# Editing a minibinder against a Halalkalicoccus protein

The target was the halobacterial output domain-containing protein from Halalkalicoccus.

Target sequence: MDEHSRTVDIADWEAIVSELDRFCVDGMTHVESDMAHCTIGDATIEIHADGRVAGSMPLHEFDGVIETLEFDHVGGTISAESEEITYTFRRPGETIT

Starting binder, the first template: PRRPVKLRFPVDADVIFEGGKIEFFEENSPHSLEFKDKELIEEIVVRREGDWIYKTIYYRSKN

Predicted structure:
């Protein structure tokens, strides 16, 4: 099934900014030349053009280097991936069964 | 030399660590960090400062 997911290489900065803005429906998107972030409530995800991703939630923080991002706009997740790790950020207020 | 991934969470956080996957339960939704192969993990350094746990996981990068 096509679930309206899109995988974007970190090098495609314009696509990252576009997808993050689309993902951040009820939040605030801020974009700079080498960093973009989405803030929804107390949750923030930052994506850096050099591949660094930082997630900040009230109950955890994450900081790591990745190569691609998968934006799932229907499921409300961003999966930040490399060949070694996957960090999954979930939009606050989304409930998945 | 390997890459670090850094995590911070409260000592009483609802965190599950099993194999190569760490789940954080926030606002009825899990967030997760998963290593695709747990043999990539080379060292885990854990430090507690007050009410916070700081965990640095060093893993082998293919690059």
């Amino acid at each position: 099934m096509d679930e309206h997911s899109r995988t974007v290489d970190i090098a495609d900065w314009e696509a990252i900014v576009s997808e993050l803005d689309r993902f951040c429906v009820d939040g605030m998107t801020h974009v700079e030349s080498d960093m973009a972030h989405c803030t929804i409530g107390d949750a923030t995800i930052e994506i850096h053009a050099d591949g660094r991703v930082a997630g900040s939630m009230p109950l955890h923080e994450f900081d790591g280097v990745i190569e691609t991002l998968e934006f799932d706009h229907v499921g409300g997740t961003i999966s930040a991936e490399s060949e070694e790790i996957t960090y999954t950020f979930r939009r606050p207020g989304e409930t998945i069964t | 030399p390997r890459r670090p991934v850094k995590l911070r969470f409260p000592v009483d956080a609802d965190v599950i660590f099993e194999g190569g996957k760490i789940e954080f339960f926030e606002e009825n939704s899990p967030h997760s960090l998963e290593f695709k192969d747990k043999e990539l993990i080379e060292e885990i350094v854990v430090r507690r400062e007050g009410d916070w746990i700081y965990k640095t996981i060093y893993y082998r990068s293919k690059n």

All structures and outcomes here came from computational predictions, and none was measured experimentally.

## F24T

Binder loop residue Phe24, which rested against target His60, became threonine. The result was a large predicted loss, and the mutant could not be placed reliably on the target. Threonine was probably too small to replace the ring's broad contact.

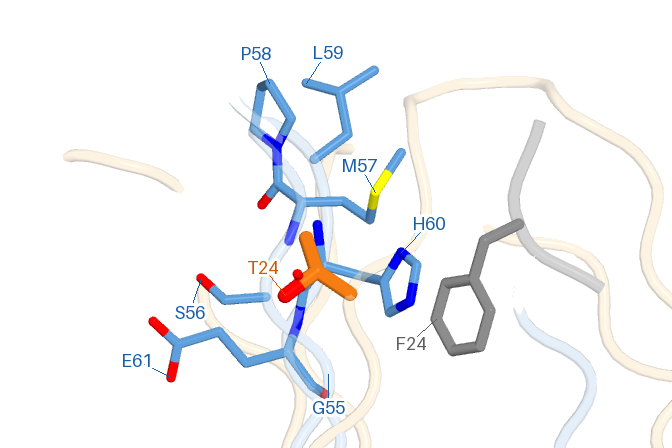
F24T laid onto the template's pose near target His60, with the old side chain gray, the new one orange and target residues blue. Dashes in these pictures mark polar contacts in a single prediction; the description keeps to bonds found in a majority of the models.

## S61V

In binder strand 5, valine replaced Ser61, a hydrogen-bond partner of target Glu84. Predicted binding hardly changed, and the template stayed. Val61 touched Glu84, while binder Lys62 lost its backbone bond to that residue and binder Arg3 reached target Val65. New packing may have offset the missing bonds.

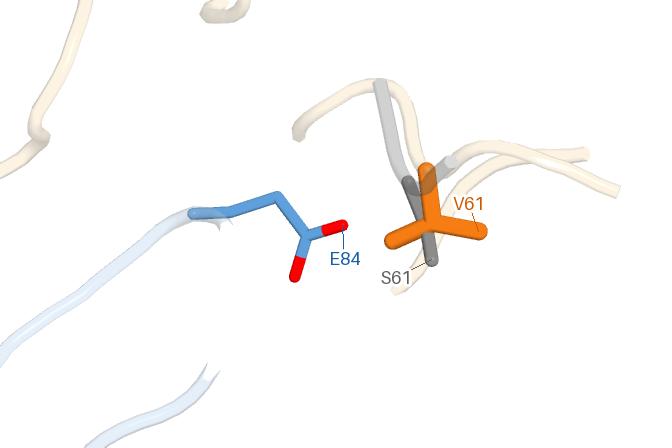
S61V beside target Glu84.

## L7F, P10Y and L33E

Binder strand 1 residues Leu7 and Pro10 touched target Phe62 and Leu59, respectively, while Leu33 in strand 3 met target Phe62, Ile85 and Tyr87. Editing all three was predicted to diminish binding sharply. No dependable arrangement emerged. Charge against a hydrophobic patch or crowding by the new rings could have been responsible.

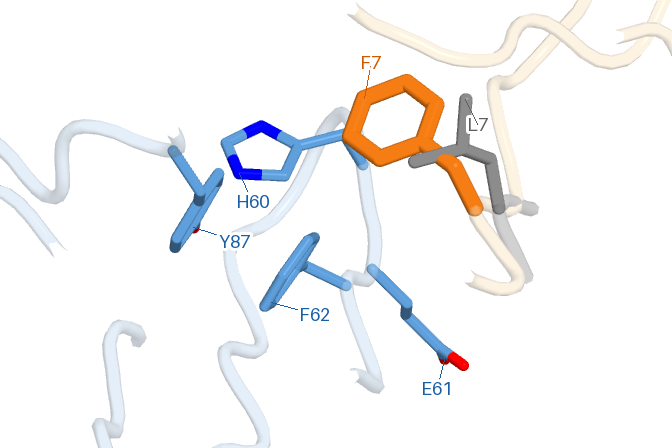
L7F near target Phe62 and Tyr87.

## E34N

Asparagine replaced Glu34 in binder strand 3, whose backbone hydrogen-bonded to that of target Thr86. The modelled interaction stayed about as strong, and the edit was not kept. Asn34 made the same bond, which presumably had no need of the acidic side chain.

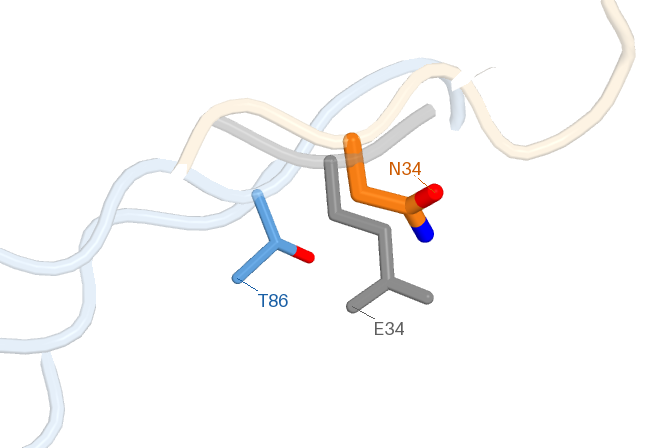
E34N opposite target Thr86.

## E26S, F35T and K62H

Binder loop residue Glu26 touched target Met57 and Leu59 and hydrogen-bonded to the Leu59 and His60 backbone and the His60 side chain. Binder Phe35 contacted target Ile85, and binder Lys62 bonded through its backbone to target Glu84. With all three edited, the modelled interface deteriorated. The mutant's placement was uncertain, though removing the Phe35 ring plausibly cost hydrophobic contact.

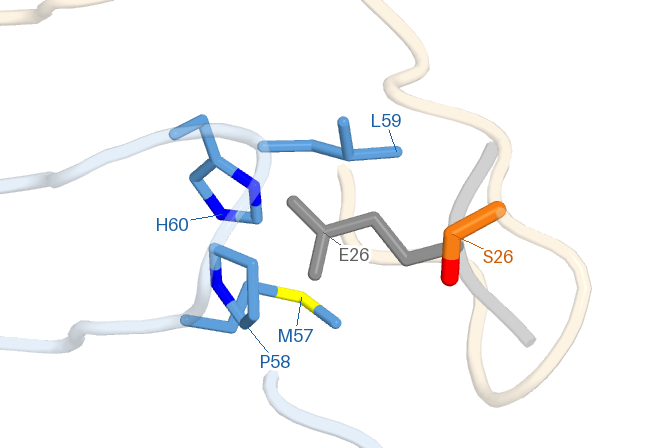
E26S near target Met57, Leu59 and His60.

## E26A

This mutant trimmed binder Glu26 alone, removing the carboxylate that bonded to target Leu59 and His60. There was no appreciable predicted gain or loss, so the template stood. Ala26 retained only a contact with Leu59, suggesting that glutamate's bonds barely repaid the cost of ordering and desolvating it.

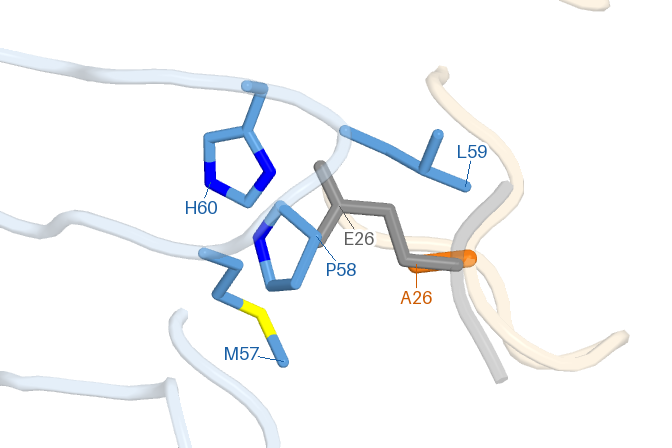
E26A beside target Leu59 and His60.

## S32H

Ser32 in binder strand 3, paired by its backbone with target Thr88, became histidine. The predicted stability of the complex held steady, and serine remained. His32 preserved the pairing and added packing and a hydrogen bond to Thr88, but these extra contacts brought no evident benefit.

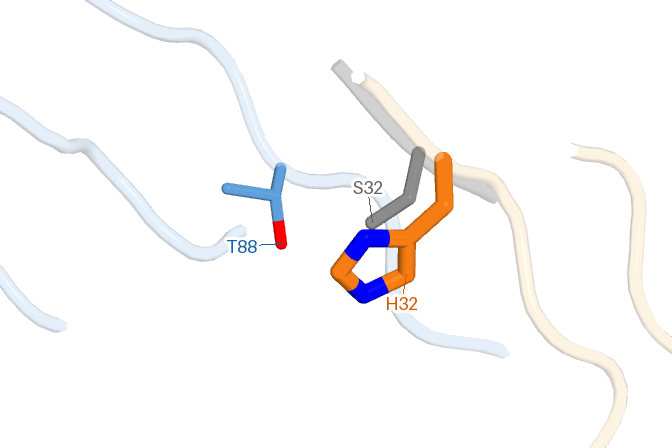
S32H opposite target Thr88.

## E26D

Binder Glu26, with its bonds to target Leu59 and His60, was shortened by one methylene. The edit was predicted to boost binding, and this mutant became the template. Asp26 kept the hydrogen bonds and added packing against target Pro58 and His60. Binder Glu27 now reached target Met57 and Pro58, albeit near the like-charged target Asp42, while binder Phe9 and His31 lost touch with target His60 and Phe89, respectively. The shorter, less flexible acid probably made the same bonds with a closer fit of the loop.

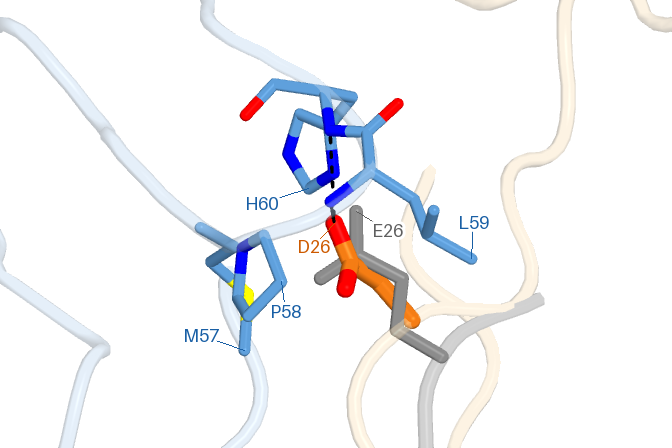
E26D against target Met57, Pro58, Leu59 and His60.

## S29H, P30Y and E34H

In the new template, binder loop residues Ser29 and Pro30 touched target Arg90 and Ile96, respectively, and binder Glu34 paired with target Thr86. The modelled interaction got much weaker when all three were replaced. No trustworthy binding geometry remained. Bulky rings may have disrupted the loop, although no edit was isolated.

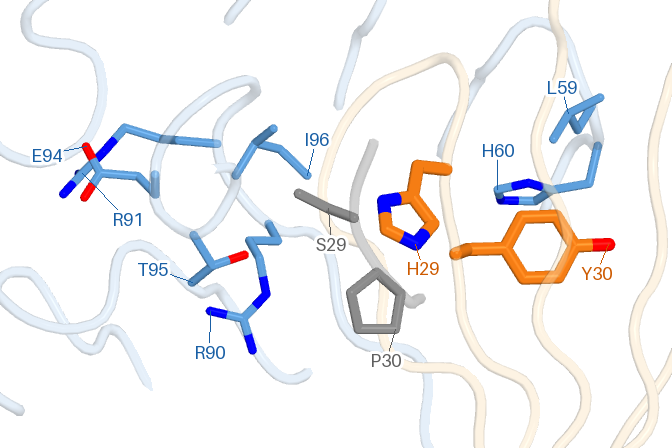
P30Y and S29H near target Arg90 and Ile96.

## R2Q, L33A and K36R

Binder Arg2 had no consistent partner, and binder Leu33 lay against target Phe62 and Ile85. Binder loop residue Lys36 formed a salt bridge with target Glu81 and bonded to the target backbone at Ser82 and Glu84. Together, the edits were predicted to destabilize the complex. Gln2 bonded to target Glu84 and Arg36 preserved lysine's polar links, but Ala33 no longer reached Ile85. Reduced hydrophobic cover was a likely cause.

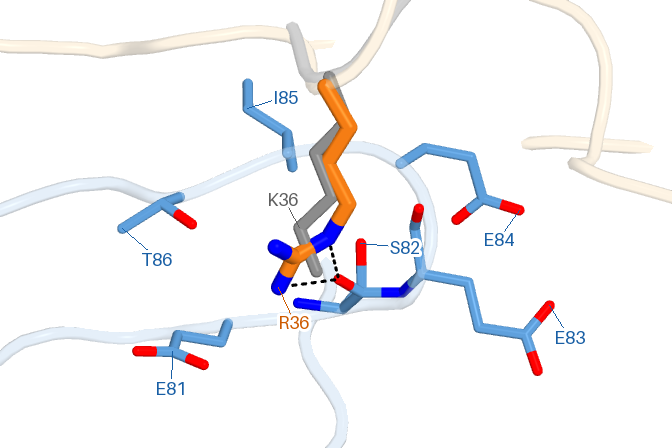
K36R alongside target Glu81, Ser82, Glu83 and Glu84.

## K6S, D26A and H31K

Binder Lys6 paired with the backbone of target Asp63, and binder Asp26 bonded to target Leu59 and His60. Binder loop residue His31 nestled against target Met57, His60 and Arg90, bonding to the Arg90 backbone. Replacing the three produced a predicted loss. Ser6 kept its pairing, but Ala26 touched only Leu59 and Lys31 merely grazed target Thr88. The loop had apparently lost both anchors.

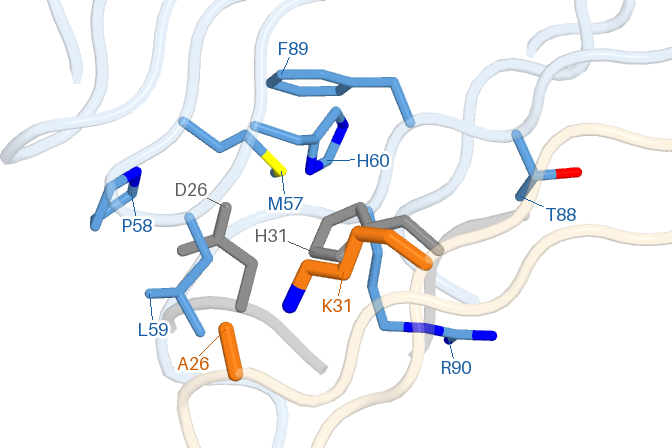
D26A and H31K near target Leu59, His60, Thr88 and Arg90.

## P10A, D26E and E27D

Binder Pro10 contacted target Leu59, binder Asp26 lay along target Met57 to His60, and binder Glu27 touched target Met57, Pro58 and Pro92. The edits left predicted binding roughly level and were not adopted. Glu26 lacked the bond to the His60 backbone and Asp27 had no lasting contact, while Ala10 gained a backbone bond to Leu59. Alanine has the amide hydrogen that proline lacks, which may have compensated for giving up Asp26.

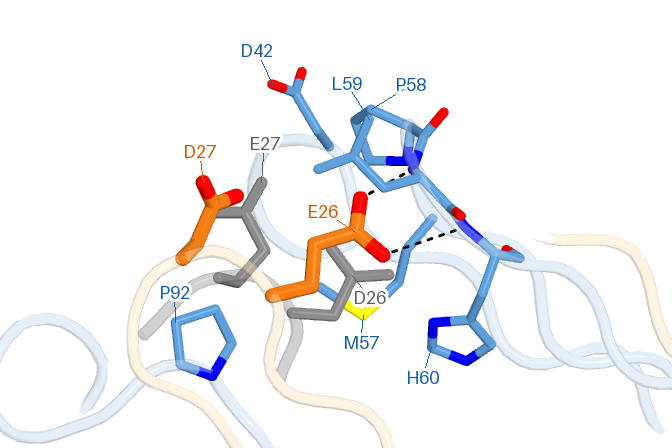
D26E and E27D near target Met57, Pro58, His60 and Pro92.

## E34F, S61E and N63D

Binder Glu34 paired with target Thr86, while binder Ser61 and Asn63 hydrogen-bonded to target Glu84 and Glu83, respectively. This combination was predicted to diminish binding. Phe34 maintained the backbone bond, but neither new acid held a target contact, probably because the target's glutamates repelled them.

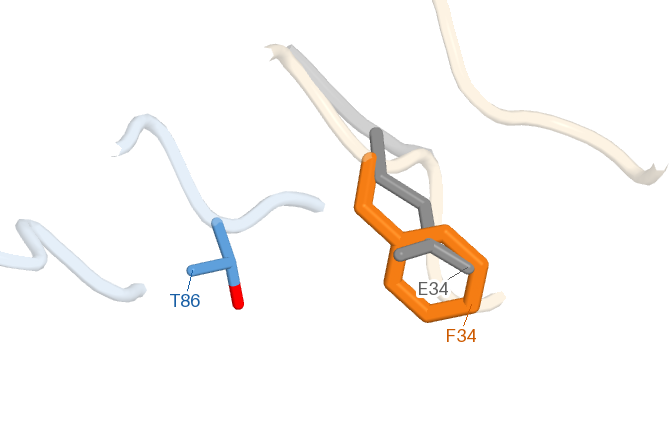
E34F opposite target Thr86.

## P30E, S32T and L33F

Binder Pro30 touched target Ile96, binder Ser32 paired with target Thr88, and binder Leu33 covered target Phe62 and Ile85. With these edits the modelled interface improved, and all three entered the template. Glu30 only brushed target Arg90, Thr32 kept the pairing, and Phe33 met the same partners as leucine. Binder Lys62 also gained a salt bridge to target Glu83. The larger ring may have filled the hydrophobic patch better, though its contribution could not be separated.

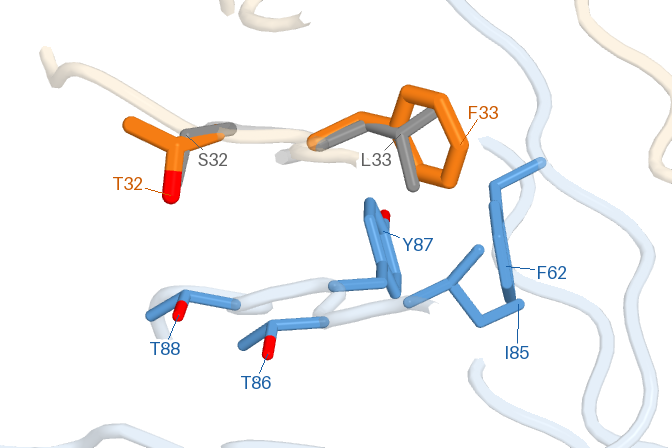
L33F and S32T facing target Phe62, Ile85 and Thr88.

## S29G, H31N and T32S

Binder Ser29 leaned on target Arg90, binder His31 met target Met57, His60 and Arg90, and binder Thr32 paired with target Thr88. The edits gave a predicted gain and were carried forward. Gly29 had no regular partner, Asn31 reproduced histidine's contacts, including the Arg90 backbone bond, and Ser32 stayed paired. Binder Phe24, Phe25 and Glu27 gained contacts with target Tyr87, Leu59 and Arg90, respectively, and Glu27 left target Asp42 and Pro58. Smaller residues perhaps let the loop settle with less charge repulsion.

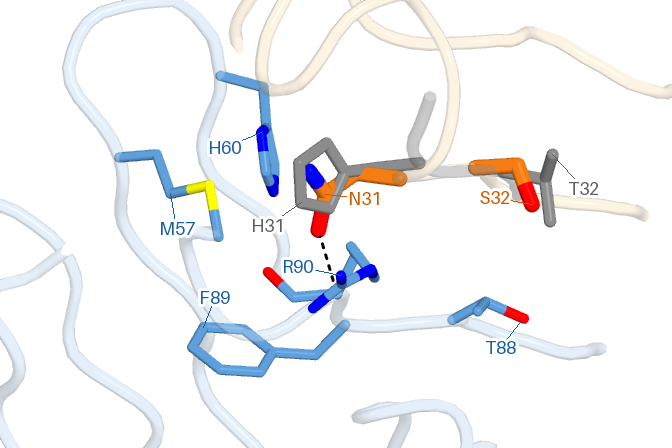
H31N and T32S near target Met57, His60, Thr88 and Arg90.

## L7M

Methionine replaced Leu7, which sat against target Phe62 from binder strand 1. The edit was predicted to destabilize the complex greatly and was discarded. Met7 only skimmed target Glu61 and Phe62. Binder Arg8 lost its bond to the target Met57 backbone, and binder Phe25 and Asp26 lost packing against target Leu59 and His60, respectively. Leucine's branched shape seemed to matter beyond its hydrophobicity.

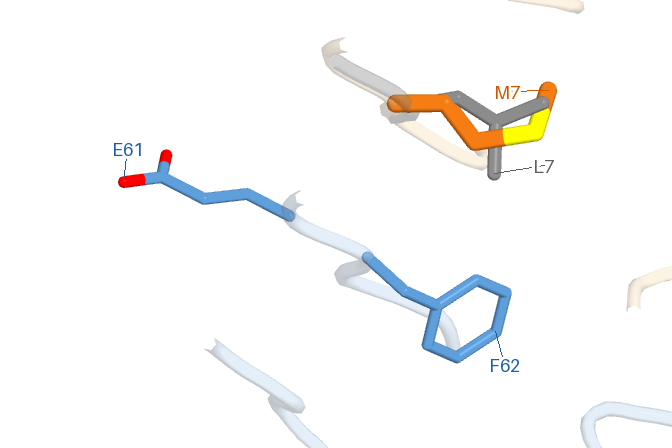
L7M beside target Glu61 and Phe62.

## The final design and what the target wants

The best design carried E26D, S29G, P30E, H31N and L33F, with position 32 back at serine. It showed a large predicted gain over the start, and its interface was modelled with confidence.

Final sequence: PRRPVKLRFPVDADVIFEGGKIEFFDENGENSFEFKDKELIEEIVVRREGDWIYKTIYYRSKN

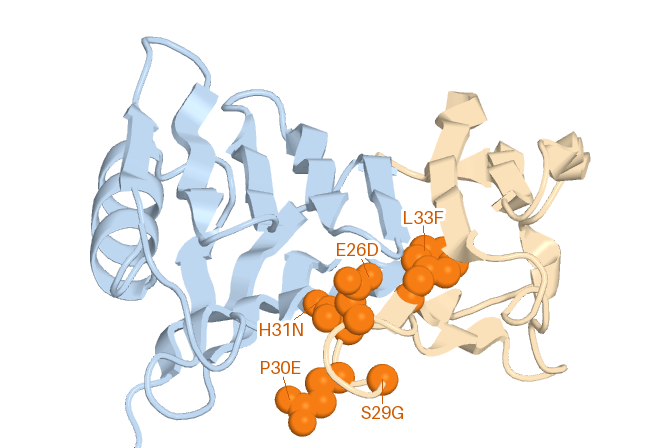
The final complex, with the target pale blue, the binder pale orange and side chains that differ from the start as orange spheres.

The predictions favored a binder that paired its backbone with two target segments: binder positions 6 and 8 with target Asp63 and Glu61, and positions 32, 34 and 36 with target Thr88, Thr86 and Glu84. Positions 32 and 34 each tolerated a different polar side chain. Hydrophobic shape appeared more demanding, favoring binder Leu7 on target Phe62, a large nonpolar residue at 33 over target Phe62 and Ile85, and the ring of binder Phe24 against target His60.

In the binder loop, the predictions preferred a short acid at 26 for target Leu59 and His60 and, as part of a combination, glycine at 29 with a compact hydrogen-bonding residue at 31. Binder Arg8, Glu30 and Lys36 supplied salt bridges to target Glu61, Arg90 and Glu81, respectively.

The clearest edits to avoid were F24T and L7M. With less certainty, since they came in groups, the predictions also disfavored small or charged residues at binder position 33, bulky rings at 29 and 30, lysine at 31, and acids facing target Glu83 and Glu84.